Student: What is the target, and where does the binder sit?

Tutor: It is the sulfurtransferase TusA from Alphaproteobacteria. The binder, a nanobody, is modelled against a patch of strands and adjoining loops. Every structure and binding change here comes from a computed assessment of the interface, not from measurement.

Student: The target sequence is: MADLEVDALGLLCPLPVLRLRKRMAPLPSGATVVLLADDPAAQIDVPHFCAEGGHEFLGVEGHAYSLRKG

The starting nanobody is: EVQLVESGGGVVQPGGSLRLSCAASGFTFSNALLYWYRQAAGIERELIASISSRDSPYYVDSVKGRFTISRDNSENTMYLQMNSLRAEDTGLYYCAARERSYGIFGSGVKYWGQGTLVTVSS

Co-folded model of the target and the binder:
């Protein structure tokens, strides 16, 4: 069960990750977040965002990308 | 009150085709992400295809080019067209739906059907 769900369906790079960053900013470390994104670029962009931001990428199920804020 | 009912499974020869249907009720179908999973004997249930609320499909590599997922929001029904079936496609096929939470509830409620059996006899 995630602490936050960020709906970015229909958005194209770079907007899904930008929305993700903005919406998760107030969350404490350890919070879980799910991004919903159907832009194919998200498959590359979300793990990269996690690596650069010190977040743990937890995986993807179809269009739902899960992470834990670092 | 939420129902997902799969149909269209059966026995087919290798190279054959089947079309699965998933009839849904009890939630806002047009806003949901929809999924097909398959479970072979002794193996965990695996995602094989999904389709977003904007009709954007996703396929795992083992089914790309052979399977086509689609949705008809006017009939609250999702489909899986399966062509060029192989013995390894044998299994119980489940539909699933995820309602968008628009907030805190992210990996939340996913609804499951009971499954429809596909047997590809070699």

Numbering runs sequentially along each chain, with no antibody scheme. The first mutant is Y35N+S107V. Framework Tyr35 grazes target Glu61, and Ser107, in the CDR3 binding loop, grazes target Met1. Is complex formation favoured or disfavoured?

Tutor: Disfavoured, the prediction says, so the start remains our working design. No reliable binding arrangement emerges to show why.

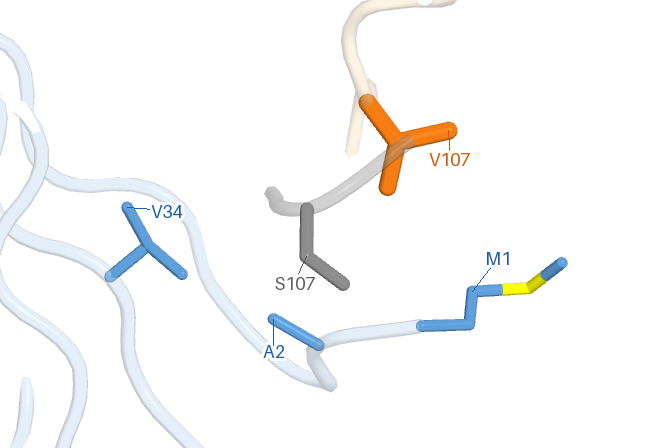
S107V is overlaid on the earlier pose near target Met1, Ala2 and Val34, with the old side chain gray, the new orange and target residues blue. Here and below, any dashes link polar atoms that lie close in one sampled model; the text follows the consensus of the predictions, so the two can differ.

Student: In CDR2, Ser56 rests against target Asp38 and has a backbone hydrogen bond to target His63, while Tyr58 lies on target Gly62. Does S56E+Y58W make the binder stickier?

Tutor: Yes, it is predicted to be stickier, and becomes the working design. The contacts stay the same. Tryptophan's broader ring may cover the glycine backbone better, but neither replacement is tested alone.

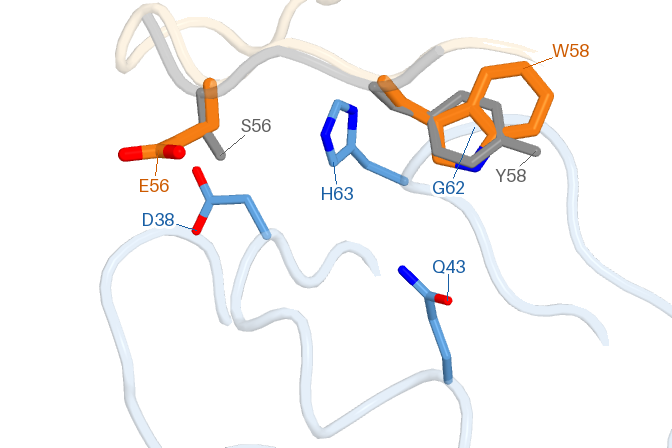
S56E+Y58W is shown with target Asp38, Gln43, Gly62 and His63.

Student: In CDR3, Arg100 forms a salt bridge with target Asp7 and leans on target Leu9 and Leu36. Gly103 skims target Leu4, Glu5 and Arg23. Is R100W+G103D a help, a hindrance or neither?

Tutor: A large hindrance to predicted binding, with no dependable pose. Tryptophan cannot replace the charge pair, and the added aspartate may be repelled by this acidic patch.

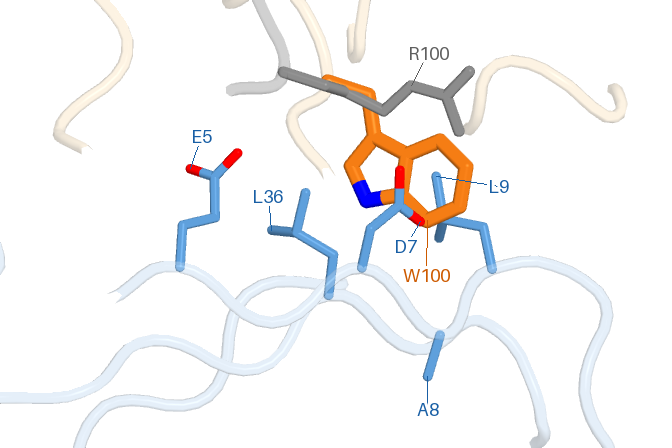
R100W is overlaid on the earlier pose beside target Glu5, Asp7, Leu9 and Leu36.

Student: Is E56L+S101H an upgrade? Glu56 contacts target Asp38 and His63, and CDR3's Ser101 hydrogen-bonds to target Glu5 through both backbone and side chain.

Tutor: No, it is computed as a sideways move and is not kept. Leu56 preserves its position's contacts. His101 keeps the backbone bond but trades the other for packing, and binder Gly106 gains a backbone bond with target Asp3. Gains and losses may cancel.

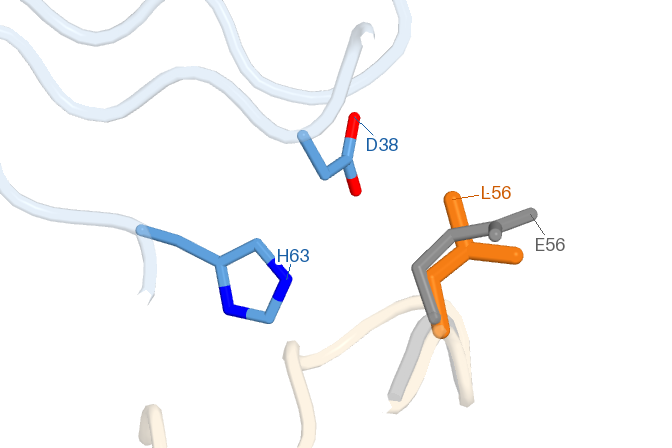
E56L is shown with target Asp38 and His63.

Student: Ser52 in CDR2 nestles against target Asp38 and His63, hydrogen-bonding to the aspartate. Does S52Y favour or disfavour the complex?

Tutor: It disfavours it in the model. Tyr52 lies against target Leu9 instead. Binder Leu33 loses target Leu36, and binder Arg54 loses target Leu9 and Gly10. The ring probably cannot fit where the small serine does.

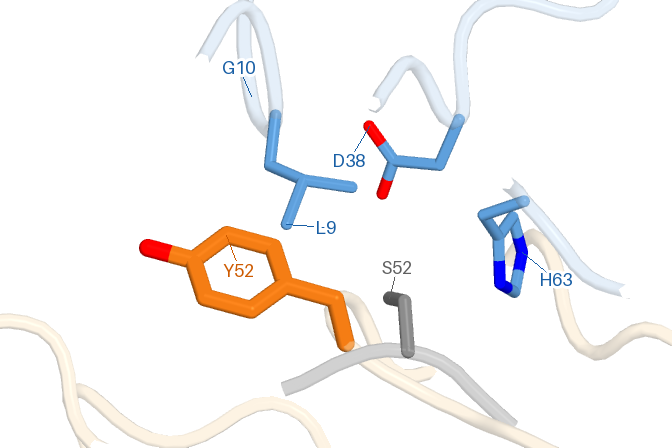
S52Y is shown with target Leu9, Gly10, Asp38 and His63.

Student: Ile104 in CDR3 has no lasting contact with the target. Is the binder stickier with I104G?

Tutor: Yes, stickier by prediction, and this is carried forward. Gly104 makes a backbone-to-backbone hydrogen bond with target Glu5. Glycine's flexibility likely lets the loop settle against that strand.

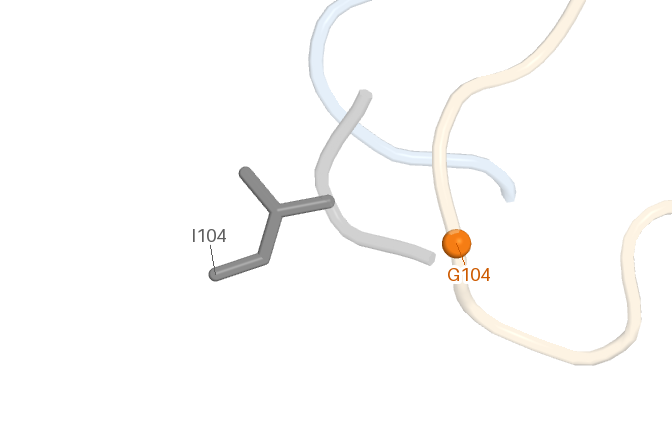
I104G is shown with the old binder overlaid on the new pose and no target residue near enough to draw.

Student: CDR2's Arg54 now lies on target Leu9 and Gly10 and forms a salt bridge with target Asp38. Ser107 brushes target Met1 and Glu5. What is your verdict on R54V+S107R?

Tutor: A major hindrance to modelled binding. Val54 only grazes target Asp38, and Arg107 stays peripheral. Binder Leu33 gains target Leu9, while binder Arg100 loses target Leu36. Removing Arg54 is the likelier cause.

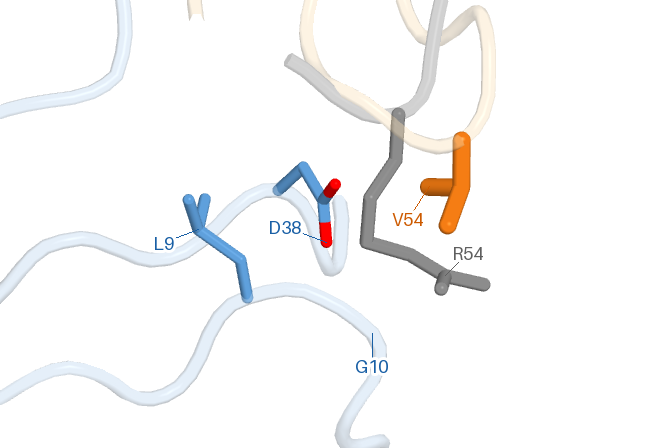
R54V is shown with target Leu9, Gly10 and Asp38.

Student: And R54V alone, replacing that same arginine with those same contacts: is it an upgrade?

Tutor: No, it is a steep predicted downgrade, without a trustworthy pose. This replacement is therefore enough to do the damage, presumably because valine lacks arginine's reach and charge.

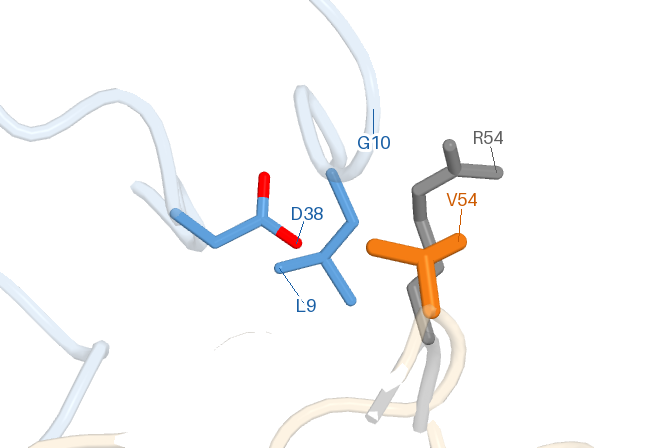
The single replacement R54V is shown beside target Leu9, Gly10 and Asp38.

Student: Trp58 covers target Gly62, and CDR3's Gly106 shares a backbone hydrogen bond with target Ala2. Is complex formation favoured by W58Y+G106L?

Tutor: It is predicted to be disfavoured. Tyr58 still covers that glycine, but Leu106 loses the bond and merely skims target Ala2 and Glu5. Leucine may restrict the loop's shape, though the smaller ring could also contribute.

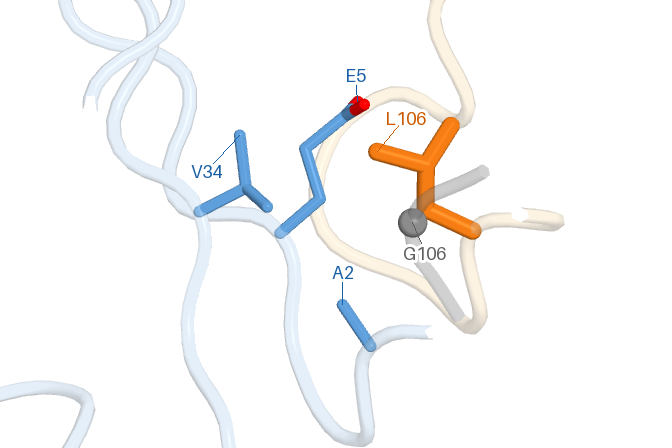
G106L is shown with target Ala2, Glu5 and Val34.

Student: Ile51 in CDR2 hardly reaches target His63, while Ser101 sits against target Glu5 with its hydrogen bonds. Does I51L+S101K make the binder stickier?

Tutor: No, it is expected to be less sticky. Leu51 remains marginal, Lys101 holds no steady contact, and binder Arg100 loses target Leu36. A positive charge near glutamate seems a poor substitute for well-placed hydrogen bonds.

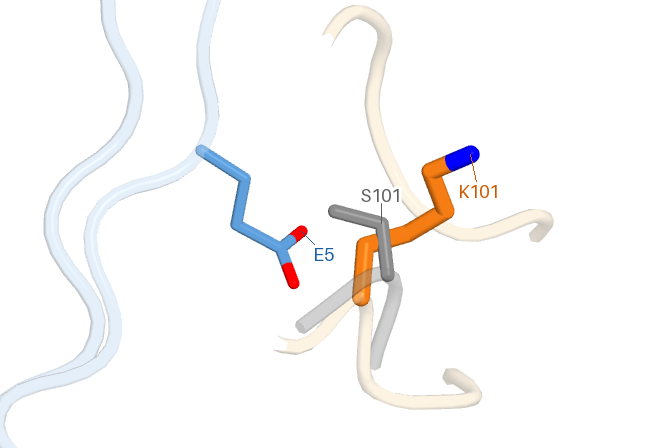
S101K is shown with target Glu5.

Student: W58Y+G104I restores two starting residues, where Trp58 meets target Gly62 and Gly104 bonds with target Glu5. Help, hindrance or neither?

Tutor: A hindrance, as computed. Tyr58 keeps its contact, but Ile104 loses the backbone bond and only brushes target Leu4 and Glu5. That fits the earlier benefit of glycine alone, and leaves tryptophan's share uncertain.

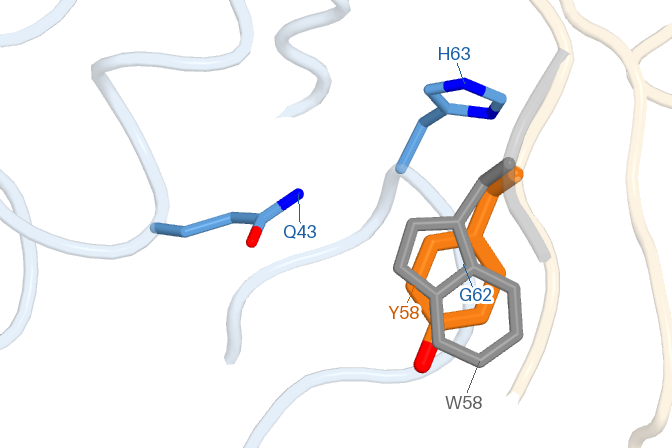
W58Y is shown with target Gln43, Gly62 and His63.

Student: CDR2's Ser50 lightly touches target Gly62 and His63, and Trp58 lies over the same glycine. Is S50Q+W58N an upgrade on the working design?

Tutor: No, it is a large predicted downgrade, and the binder cannot be placed with confidence. Asparagine removes the aromatic surface and glutamine may crowd the site, but their effects cannot be separated.

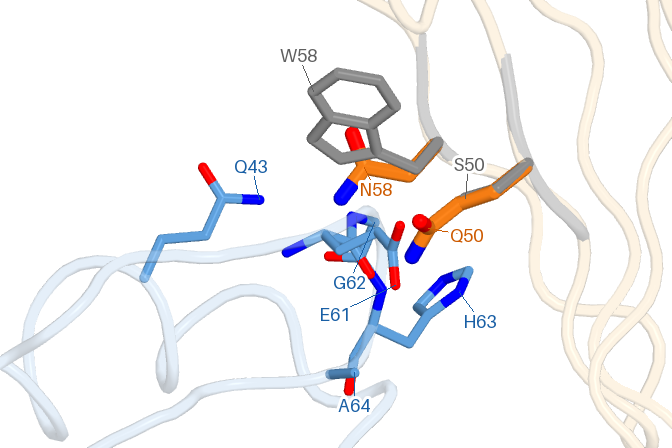
S50Q+W58N is overlaid on the earlier pose near target Glu61, Gly62 and His63.

Student: CDR3's Arg98 now just skirts target Glu5, Val34, Leu36 and Ala64, and Ser101 still bonds to that glutamate. Does R98L+S101N favour or disfavour the complex?

Tutor: The modelled complex is disfavoured. Neither new residue keeps a stable contact, and the binder shifts. Its Glu56 gains target Pro40, its Trp58 gains target Glu61, and its Arg100 bonds to target Leu9's backbone. Meanwhile binder Tyr37, Arg54 and Arg100 lose contacts with target Glu61, Leu9 and Leu36, respectively. Letting go of target Glu5 may be the main cost.

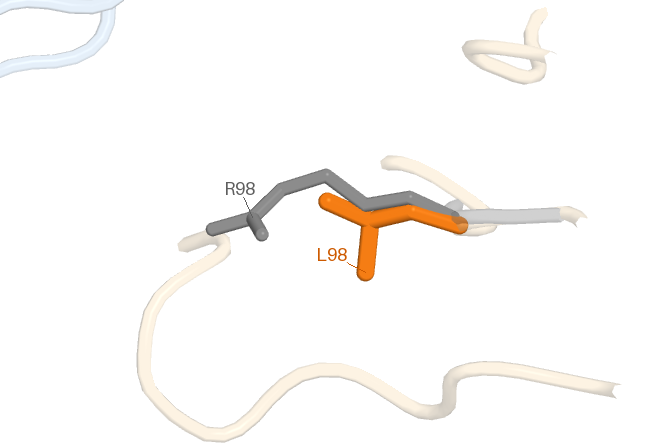
R98L is shown with the old binder overlaid on the new pose and no target residue within drawing range.

Student: In CDR3, Phe105 rests on target Asp3 and Val109 grazes target Glu61. Does F105L+V109K add stickiness?

Tutor: No, the prediction is less sticky. Neither newcomer keeps a regular contact. Leucine may lack the ring's reach, although lysine could share the blame.

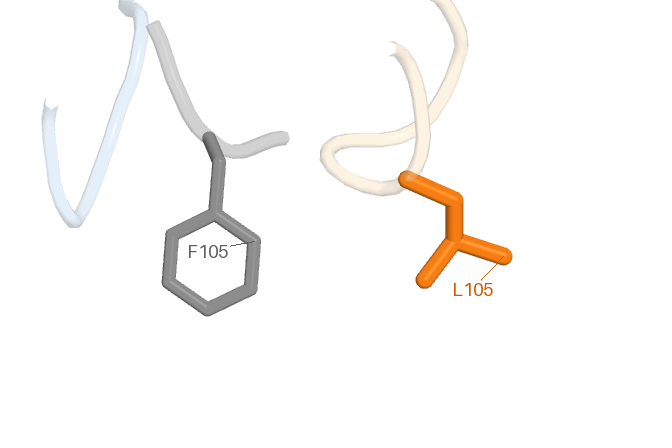
F105L is shown with the old binder superimposed on the new pose and no target residue close enough to appear.

Student: CDR2's Ser53 brushes target Leu9, and Glu56 still contacts target Asp38 and His63. What is your verdict on S53L+E56I?

Tutor: A help to predicted binding, and it becomes the working design. Both positions keep their contacts, but the binder shifts. Its Trp58 gains target Glu61, its Phe105 gains target Asp7, and its Arg100 bonds to target Leu9's backbone. Binder Tyr37, Arg54 and Arg100 lose the same contacts as with R98L+S101N. Since similar rearrangements accompany opposite outcomes, the contacts do not readily explain this gain.

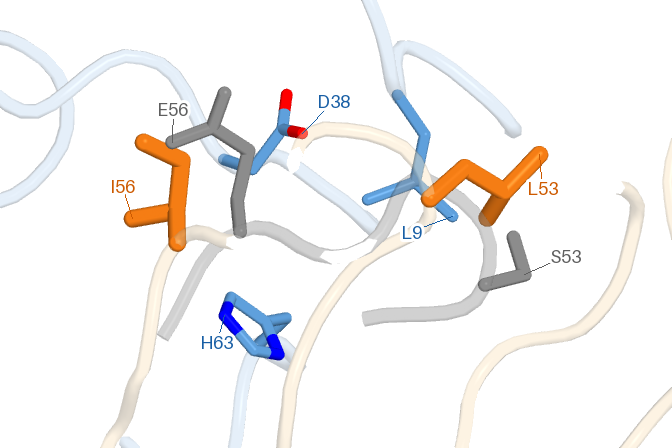
S53L+E56I is shown with target Leu9, Asp38 and His63.

Student: Arg54 now rests only on target Gly10, and CDR2's Pro57 skims target His63. Is R54I+P57D an upgrade?

Tutor: No, it is a severe computed downgrade, with no reliable pose. As with valine, a branched hydrophobic residue may be unable to stand in for arginine. Losing proline could also loosen the loop.

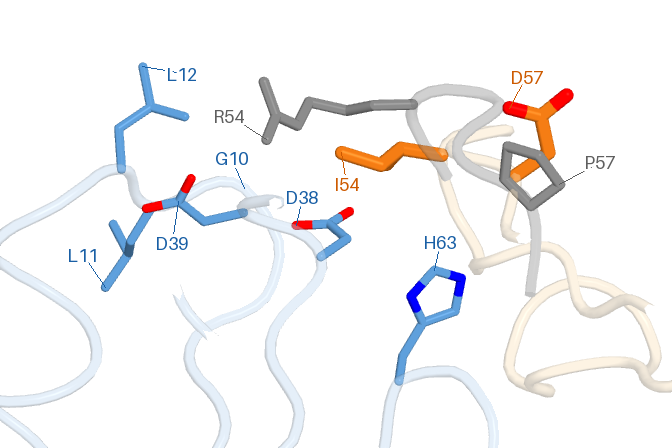
R54I+P57D is shown with target Gly10, Leu12, Asp38 and His63.

Student: Which design comes out best overall?

Tutor: The one carrying S53L+S56I+Y58W+I104G relative to the start. Its predicted binding is far better, with moderate confidence in the interface.

Its sequence is: EVQLVESGGGVVQPGGSLRLSCAASGFTFSNALLYWYRQAAGIERELIASISLRDIPWYVDSVKGRFTISRDNSENTMYLQMNSLRAEDTGLYYCAARERSYGGFGSGVKYWGQGTLVTVSS

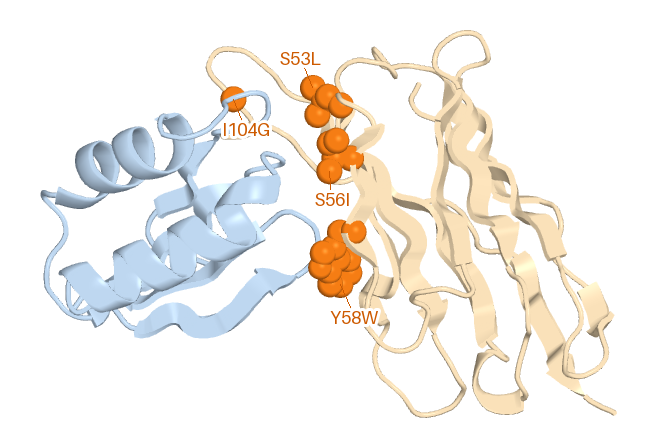
The whole final complex shows the target in pale blue, the binder in pale orange and side chains that differ from the start as orange spheres.

Student: So what does this target want from a binder?

Tutor: The predictions favour positive charges facing its acidic strand: binder Arg98 and Arg100 pair with target Glu5 and Asp7. They also favour aromatic cover, with Phe105 on target Asp7, Leu9 and Leu36, and Trp58 on target Glu61 and Gly62, though these positions are only ever changed in pairs with others.

In CDR2, small hydroxyl side chains suit the site, with Ser50 bonding to target His63 and Ser52 to target Asp38, while the long Arg54 reaches target Gly10. Binder position 56 is tolerant, probably because its hydrogen bond uses the backbone. In CDR3, the predictions favour glycine at 104 and, less certainly, Gly106 and Ser101. They argue against bulk at binder position 52, branched hydrophobic residues at 54, and giving up the arginines or rings that face the target.